The surface we are looking at is the end of a helix and the loops beside it, where glutamates lie next to valines and prolines. It belongs to a cyanobacterial protein, the Na+-translocating membrane potential-generating system MpsC domain-containing protein, and the binder covering it is a nanobody.

Here is the target: MEIPKPTKGQLERNLSQRIQGLYRSYLESQPAEVACQIFDNKIAIVLDNFMTRPVQLLAEQGKRELAQQVRFNLNKALEPQLKALIEEVVGVPVIDWLSDAKLESGHIGTIAILAATPELGQEASTTAVKSEKAIADGDE

And here is the starting nanobody, numbered sequentially rather than by an antibody scheme: QVQLVESGGALVQPGGSLRLSCAASGFTVSGKYMRWYRQAPGKEREWVAGMSSDGLVTSYEDSVKGRFTISRDDARNTVYLQMNSLKPEDTAVYYCNVKLLGDYWGQGTQVTVSS

The predicted pose of the binder on its target:
């Protein structure tokens, strides 16, 4: 029986979507974009422009430092759930977590270190063939 | 009520094969991140293999890659570890694990690889 393994890109998109859902579920808000890239036994995760309504209200009231502090601590509080989500999706333990945030821009950058490289399906297919006509607007 | 019961451990010669089973009750293995660990005498328990919650991604500790395969049978609510090309250093008690609200472990099954 064969079990189809996802490609790297499929797994990265699944992670990005699940991370968006985690923020929506816990904080009723989500980052504008989540970018995930898996390489070797590591995952780079970048979130951008994340703002909850309480944080927005504080910023609008001119309490920018407090707003940034609240946002930072909310993200820290979600780290255990993020780690668990990653483990469920990639099937391998997270053994280290390196994260930082740029408060002014709302970006959060994380490198998750995994215990092993996940076994992934082949990305580029070998059908090497490609000579199409036209278009070529080329994708891939 | 959550319970994991491992079976299939035995004494085998180097180069042999074994298939371990982990029968689960009190929860459904489908949709869960299922893991195998092992513990050799005098050592810490170490992760060996894992299967993602959707069953599509498997991962293995480096020393067992290519020799061990994790799989599951949702109809029997059972997770397996197929161990091929066994070596003396694979000798350990093997444990099945799932993380729900907390970690749940089976009692372990002894694998001994000796000539």
């Amino acid at each position: 029986m064969e079990i189809p393994k996802p490609t790297k890109g499929q797994l990265e998109r699944n992670l990005s979507q699940r991370i968006q859902g985690l923020y929506r579920s816990y904080l009723e808000s989500q980052p504008a974009e989540v970018a995930c890239q898996i390489f070797d036994n590591k995952i780079a995760i970048v979130l951008d422009n994340f703002m909850t309504r309480p944080v927005q209200l504080l910023a609008e009231q001119g309490k920018r430092e407090l707003a940034q502090q609240v946002r930072f601590n909310l993200n820290k509080a979600l780290e255990p759930q993020l780690k668990a989500l990653i483990e469920e999706v990639v099937g391998v333990p997270v053994i280290d977590w390196l994260s930082d945030a740029k408060l002014e821009s709302g970006h959060i950058g994380t490198i998750a270190i995994l215990a092993a490289t996940p076994e992934l399906g082949q990305e580029a297919s070998t059908t090497a063939v490609k000579s199409e006509k036209a278009i070529a607007d080329g994708d891939e | 009520q959550v319970q994991l019961v491992e079976s299939g451990g035995a004494l085998v010669q180097p180069g042999g094969s074994l298939r371990l089973s982990c029968a689960a009750s009190g929860f459904t293995v489908s949709g869960k991140y299922m893991r195998w660990y092992r513990q050799a005498p005098g050592k810490e328990r170490e992760w060996v293999a894992g299967m993602s919650s959707d069953g599509l991604v498997t991962s293995y500790e480096d020393s067992v890659k290519g020799r061990f395969t994790i799989s599951r049978d949702d109809a029997r609510n059972t997770v397996y570890l197929q161990m091929n090309s066994l070596k003396p250093e694979d000798t350990a008690v093997y444990y099945c694990n799932v993380k729900l609200l907390g970690d749940y472990w089976g009692q372990g099954t002894q694998v001994t690889v000796s000539s």

All structures and effects came from computation, not from experiment.

At the outset, binder Y33 in CDR1 lay against target E87, E88, G91 and V92, while framework W47 covered target V92, P93, A115 and A116. CDR2 stretched between backbone hydrogen bonds to target E88 and E119. Each step made substitutions in the best design so far, which I'll call the template.

Introducing Y to N at position 33 and S to D at position 53 sharply lowered the predicted affinity. No reliable pose emerged. Losing the tyrosine's broad contact and its hydrogen bond to the backbone of target V92 may have mattered, but the two effects could not be separated.

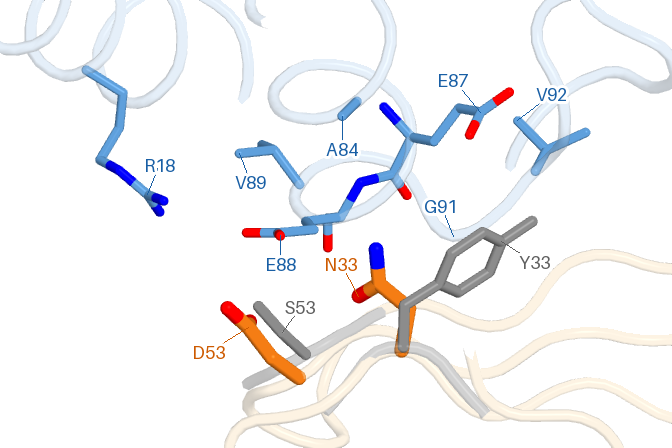
Y to N at position 33 and S to D at position 53 on the earlier pose, with old side chains gray, new ones orange and target residues, including R18 and E88, blue. Each close-up shows one of several predicted models, with close polar atoms joined by dashes; the text goes by what most predictions agree on, which may be fewer bonds.

The interface after Y to L at position 33, S to T at position 53 and S to M at position 59 was predicted to be far less stable. The binder could not be placed with confidence. Leucine lacks the hydroxyl that had reached target V92, and methionine may have crowded that same valine.

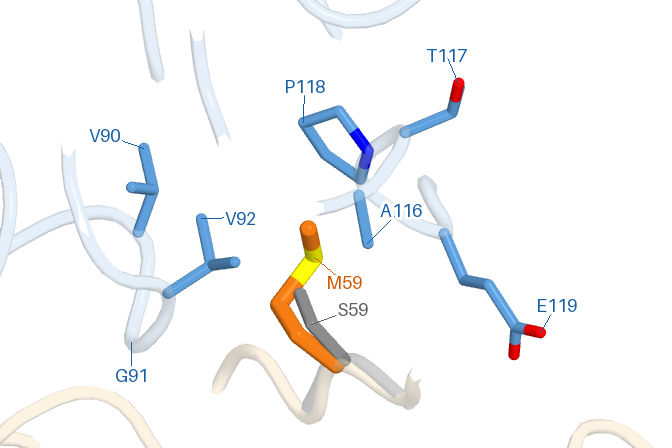
S to M at position 59, near target V92 and P118.

The variant with S to Y at position 53 and V to W at position 57 was expected to bind far more weakly than the template. Binder V57 had nestled among target P6, V90 and P118. Tryptophan was perhaps too large for that hollow, though no dependable pose showed it.

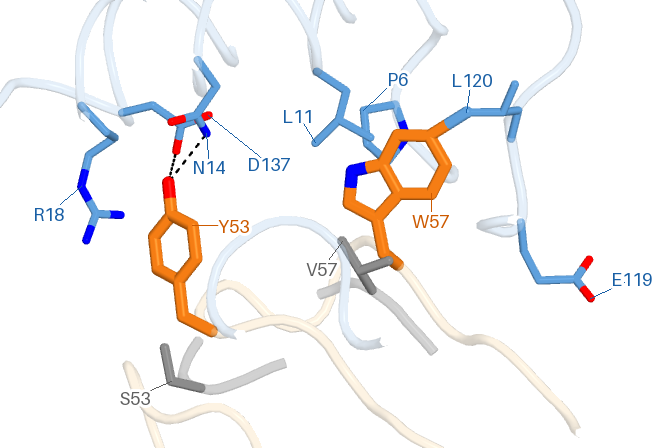
V to W at position 57 and S to Y at position 53, with target P6, L11 and R18.

Next came M to S at position 51 and S to Y at position 52, and modelled binding worsened greatly. Both original residues had only grazed the target around G91. The new pose was uncertain, but a serine so near target residues 88 to 91 may leave no room for a ring.

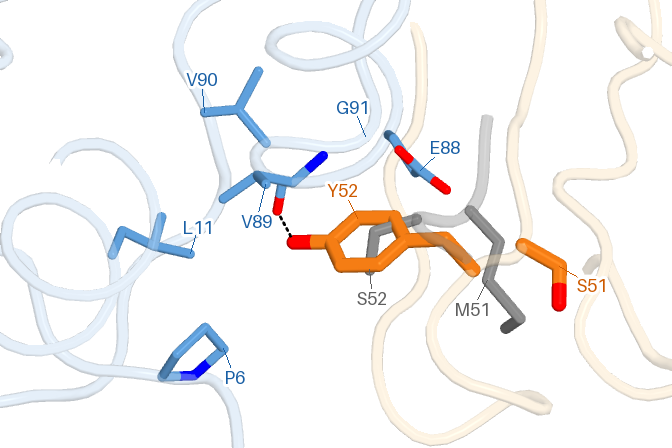
S to Y at position 52 and M to S at position 51, beside target E88 through G91.

With S to D at position 53 and T to R at position 58, the predicted grip tightened, and this became the template. Binder D53 kept the backbone hydrogen bond to target E88 and gained a salt bridge to target R18, which plausibly outweighed repulsion from E88. Binder R58 only brushed target E119, where threonine had made a backbone hydrogen bond, though neither substitution was tested alone.

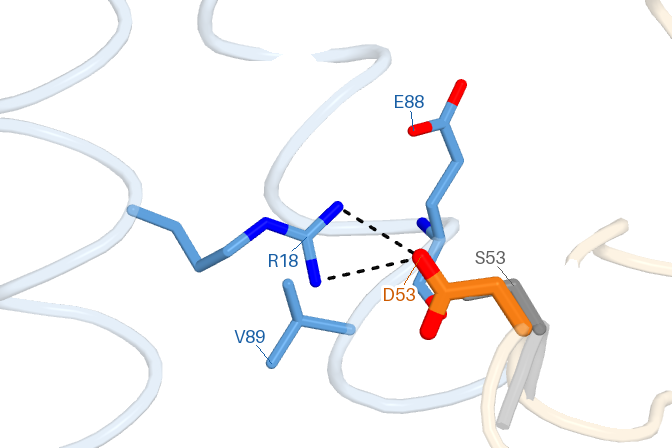
S to D at position 53, with target R18, E88 and V89.

Introducing V to P at position 57 and S to Q at position 59 greatly lowered the computed affinity. The valine had fitted against target P6, L11, V90 and P118, and the serine against target V92. Without a trustworthy pose, I can only suggest that proline distorted the strand or glutamine crowded it.

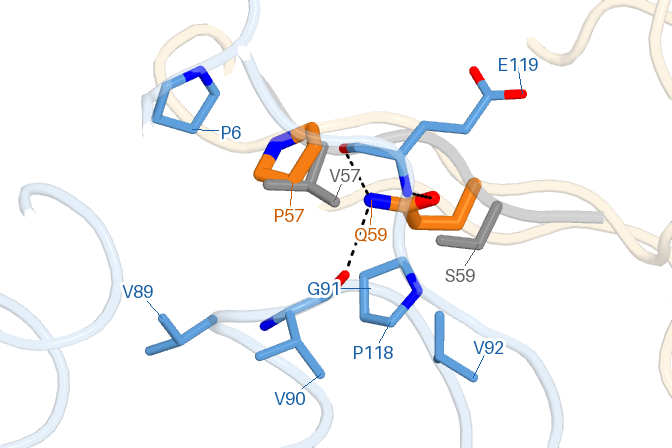
S to Q at position 59 and V to P at position 57, near target P6, V90 and V92.

After Y to N at position 33 and S to A at position 59, the modelled interface was more stable, and both substitutions were kept. Binder N33 still touched target E87 and E88, A59 offered a methyl group to target V92, and binder R35 gained a salt bridge to target E87. Notice that N33 with D53 had fared badly before. The only differences now were R58 and A59, so the pair's effect apparently depended on its surroundings.

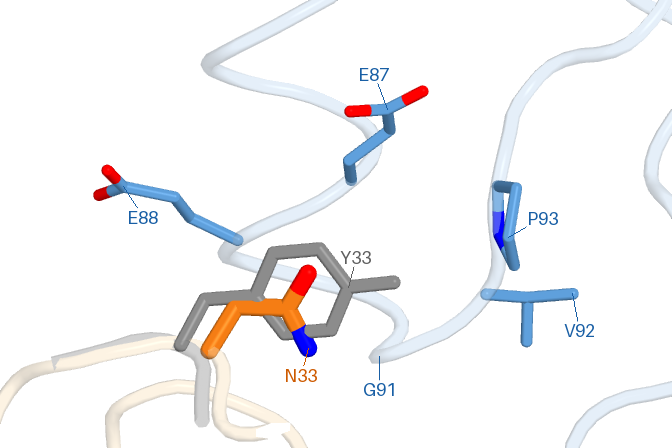
Y to N at position 33, with target E87, E88 and G91.

The variant with N to E at position 33, G to F at position 50 and M to V at position 51 was expected to bind far more weakly. It found no convincing pose. Glutamate would have faced like charges on target E87 and E88, and phenylalanine would have needed space where glycine had skimmed target G91.

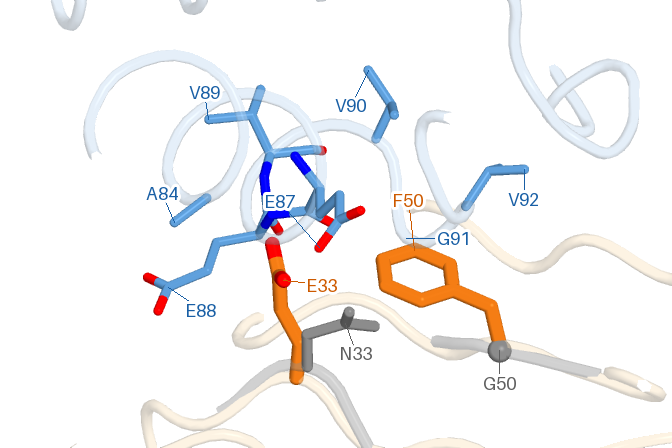
N to E at position 33 and G to F at position 50 on the earlier pose, near target E87, E88 and G91.

For R to I at position 35 and S to P at position 52, predicted binding was much worse. Isoleucine could not replace the salt bridge to target E87, and proline may have bent CDR2, although the binder's placement was too uncertain to tell.

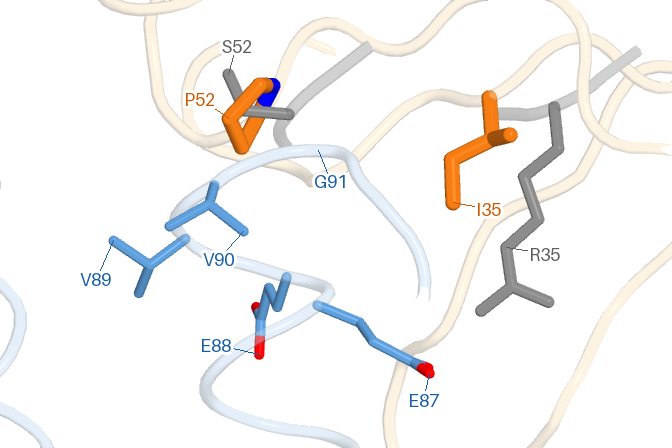
S to P at position 52 and R to I at position 35, beside target E87 through G91.

With N to Q at position 33 and G to S at position 50, the computed grip loosened greatly. Yet binder Q33 added hydrogen bonds to target E87 and E88, and S50 added one to the backbone of target G91. These contacts did not explain the loss.

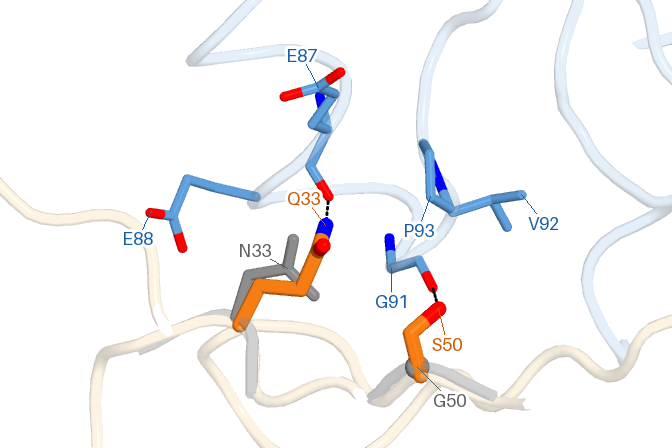
N to Q at position 33 and G to S at position 50, with target E87, E88 and G91.

Introducing S to L at position 52, V to L at position 57 and R to F at position 58 cut the predicted affinity steeply. In the template, binder R58 made the backbone hydrogen bond to target E119 again, but the variant had no credible pose. Both leucines added bulk near target V90, where space was probably short.

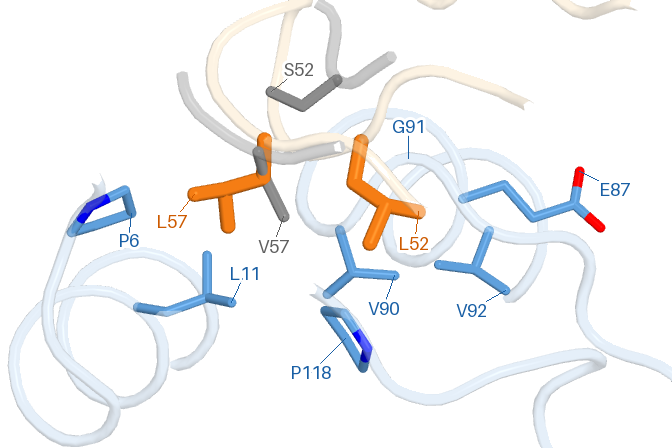
V to L at position 57 and S to L at position 52 on the earlier pose, near target P6, L11 and V90.

The interface after N to I at position 33 and S to Q at position 52 was computed to be far less stable. Its geometry remained unresolved. Isoleucine removed a polar partner for the target's glutamates, and glutamine may have overfilled the serine's place.

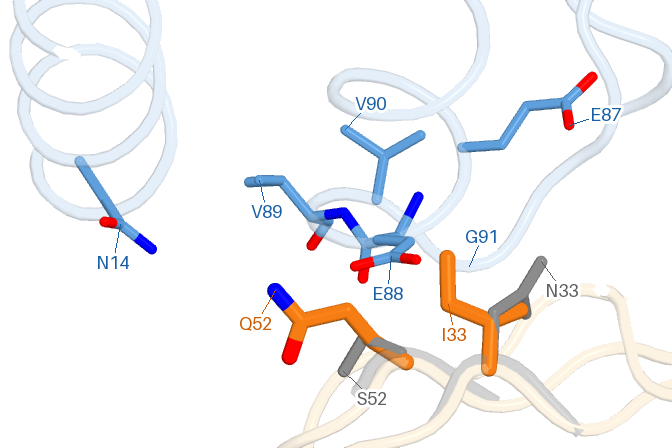
S to Q at position 52 and N to I at position 33 on the earlier pose, beside target E87 through G91.

The variant with L to E at position 56 and R to K at position 58 was expected to bind far more weakly than the template. Binder E56 rested on target I3 and P6, which leucine had only skimmed, while K58 kept the backbone bond to target E119. Pressing a charge against nonpolar residues may have been the cost.

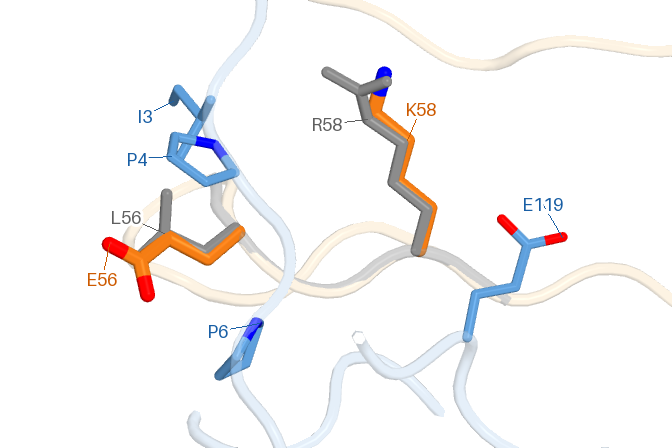
L to E at position 56 and R to K at position 58, with target I3, P6 and E119.

Next came R to N at position 35, K to P at position 99 and L to K at position 100, and predicted binding improved, giving a new template. Binder R35 and K99 had both formed salt bridges to target E87, and both bridges went. In exchange, K100 in CDR3 paired with target E88, where leucine had made no lasting contact, and binder M51 gained a backbone hydrogen bond to target G91. Together, the substitutions may have let CDR2 seat more closely.

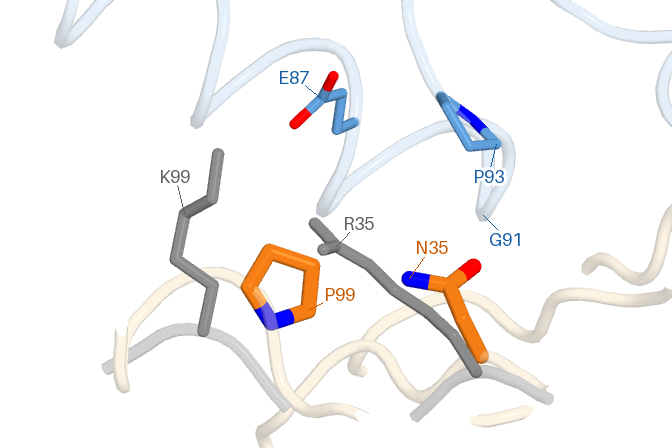
R to N at position 35 and K to P at position 99, with target E87, G91 and P93.

With N to I at position 33, L to K at position 56 and K to R at position 100, the modelled grip loosened. Binder R100 preserved the salt bridge to target E88, and I33 touched more of the target than asparagine had. But K56 lost leucine's contact with target I3, and binder M51 lost its bond to target G91, either of which might account for the decline.

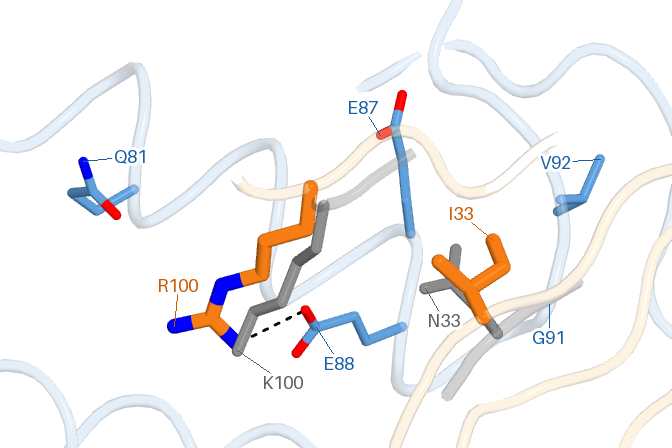
N to I at position 33 and K to R at position 100, near target E87, E88 and G91.

Introducing S to D at position 52 and D to E at position 54 greatly lowered the expected affinity. Contacts hardly changed, with binder E54 just reaching target R18. A possible cause was the new negative charge at position 52, near target E88 and the neighbouring backbone carbonyls.

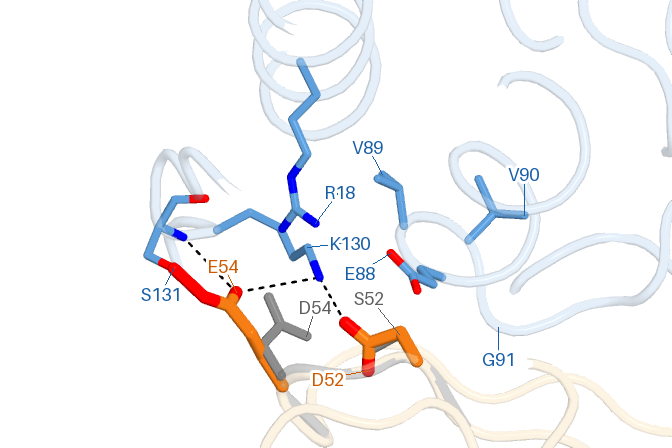
S to D at position 52 and D to E at position 54, with the old binder on the new pose, near target R18 and E88.

The interface after D to N at position 53, D to G at position 54 and K to L at position 100 was predicted to be far less stable. No reliable pose remained. The charges that had paired with target R18 and E88 were both gone, and glycine may also have made the loop floppier.

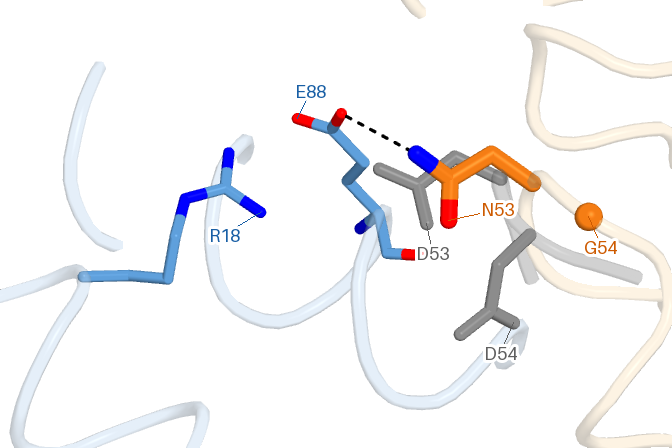
D to N at position 53 and D to G at position 54, with target R18 and E88.

The variant with N to Q at position 33 and V to M at position 57 was expected to bind far more weakly. Methionine touched the same target residues as valine, and glutamine added target E87, but the backbone bonds from binder M51 to target G91 and binder R58 to target E119 disappeared. The longer side chains may have propped the backbones apart.

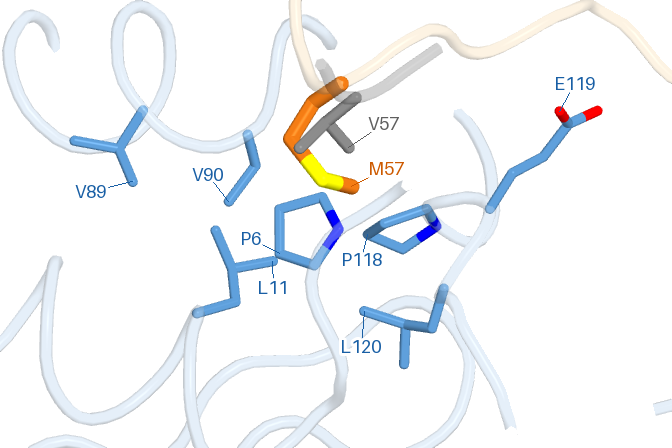
V to M at position 57, among target P6, L11, V90 and P118.

The best design therefore carried N33, N35, D53, R58, A59, P99 and K100, and it was predicted to bind far better than the starting nanobody, with a confidently modelled interface.

Here is its sequence: QVQLVESGGALVQPGGSLRLSCAASGFTVSGKNMNWYRQAPGKEREWVAGMSDDGLVRAYEDSVKGRFTISRDDARNTVYLQMNSLKPEDTAVYYCNVPKLGDYWGQGTQVTVSS

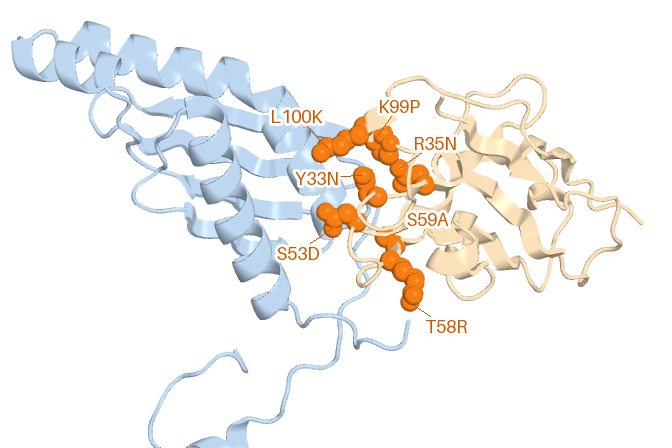
The final complex, with the target pale blue, the binder pale orange and side chains that differ from the start as orange spheres.

So what does this target want? The predictions favored complementary charges, with an aspartate at binder position 53 for target R18 and a lysine at 100 for target E88. They favored nonpolar contact elsewhere, with binder W47 and A59 on target V92, L56 on target I3, and a compact V57 among target P6, L11, V90 and P118. They also favored a closely seated CDR2, with binder positions 51, 53 and 58 bonded backbone to backbone with target G91, E88 and E119, flanked by a modest, neutral N33 and the unchanged Y60.

They disfavored variants that replaced binder G50, S52 or V57, put a charge at 56, or exchanged N33 for something bulkier or acidic. Those substitutions always came in company, so each warning is an inference. Taken together, the predictions favored close backbone fit and well-placed charges over simply adding contacts.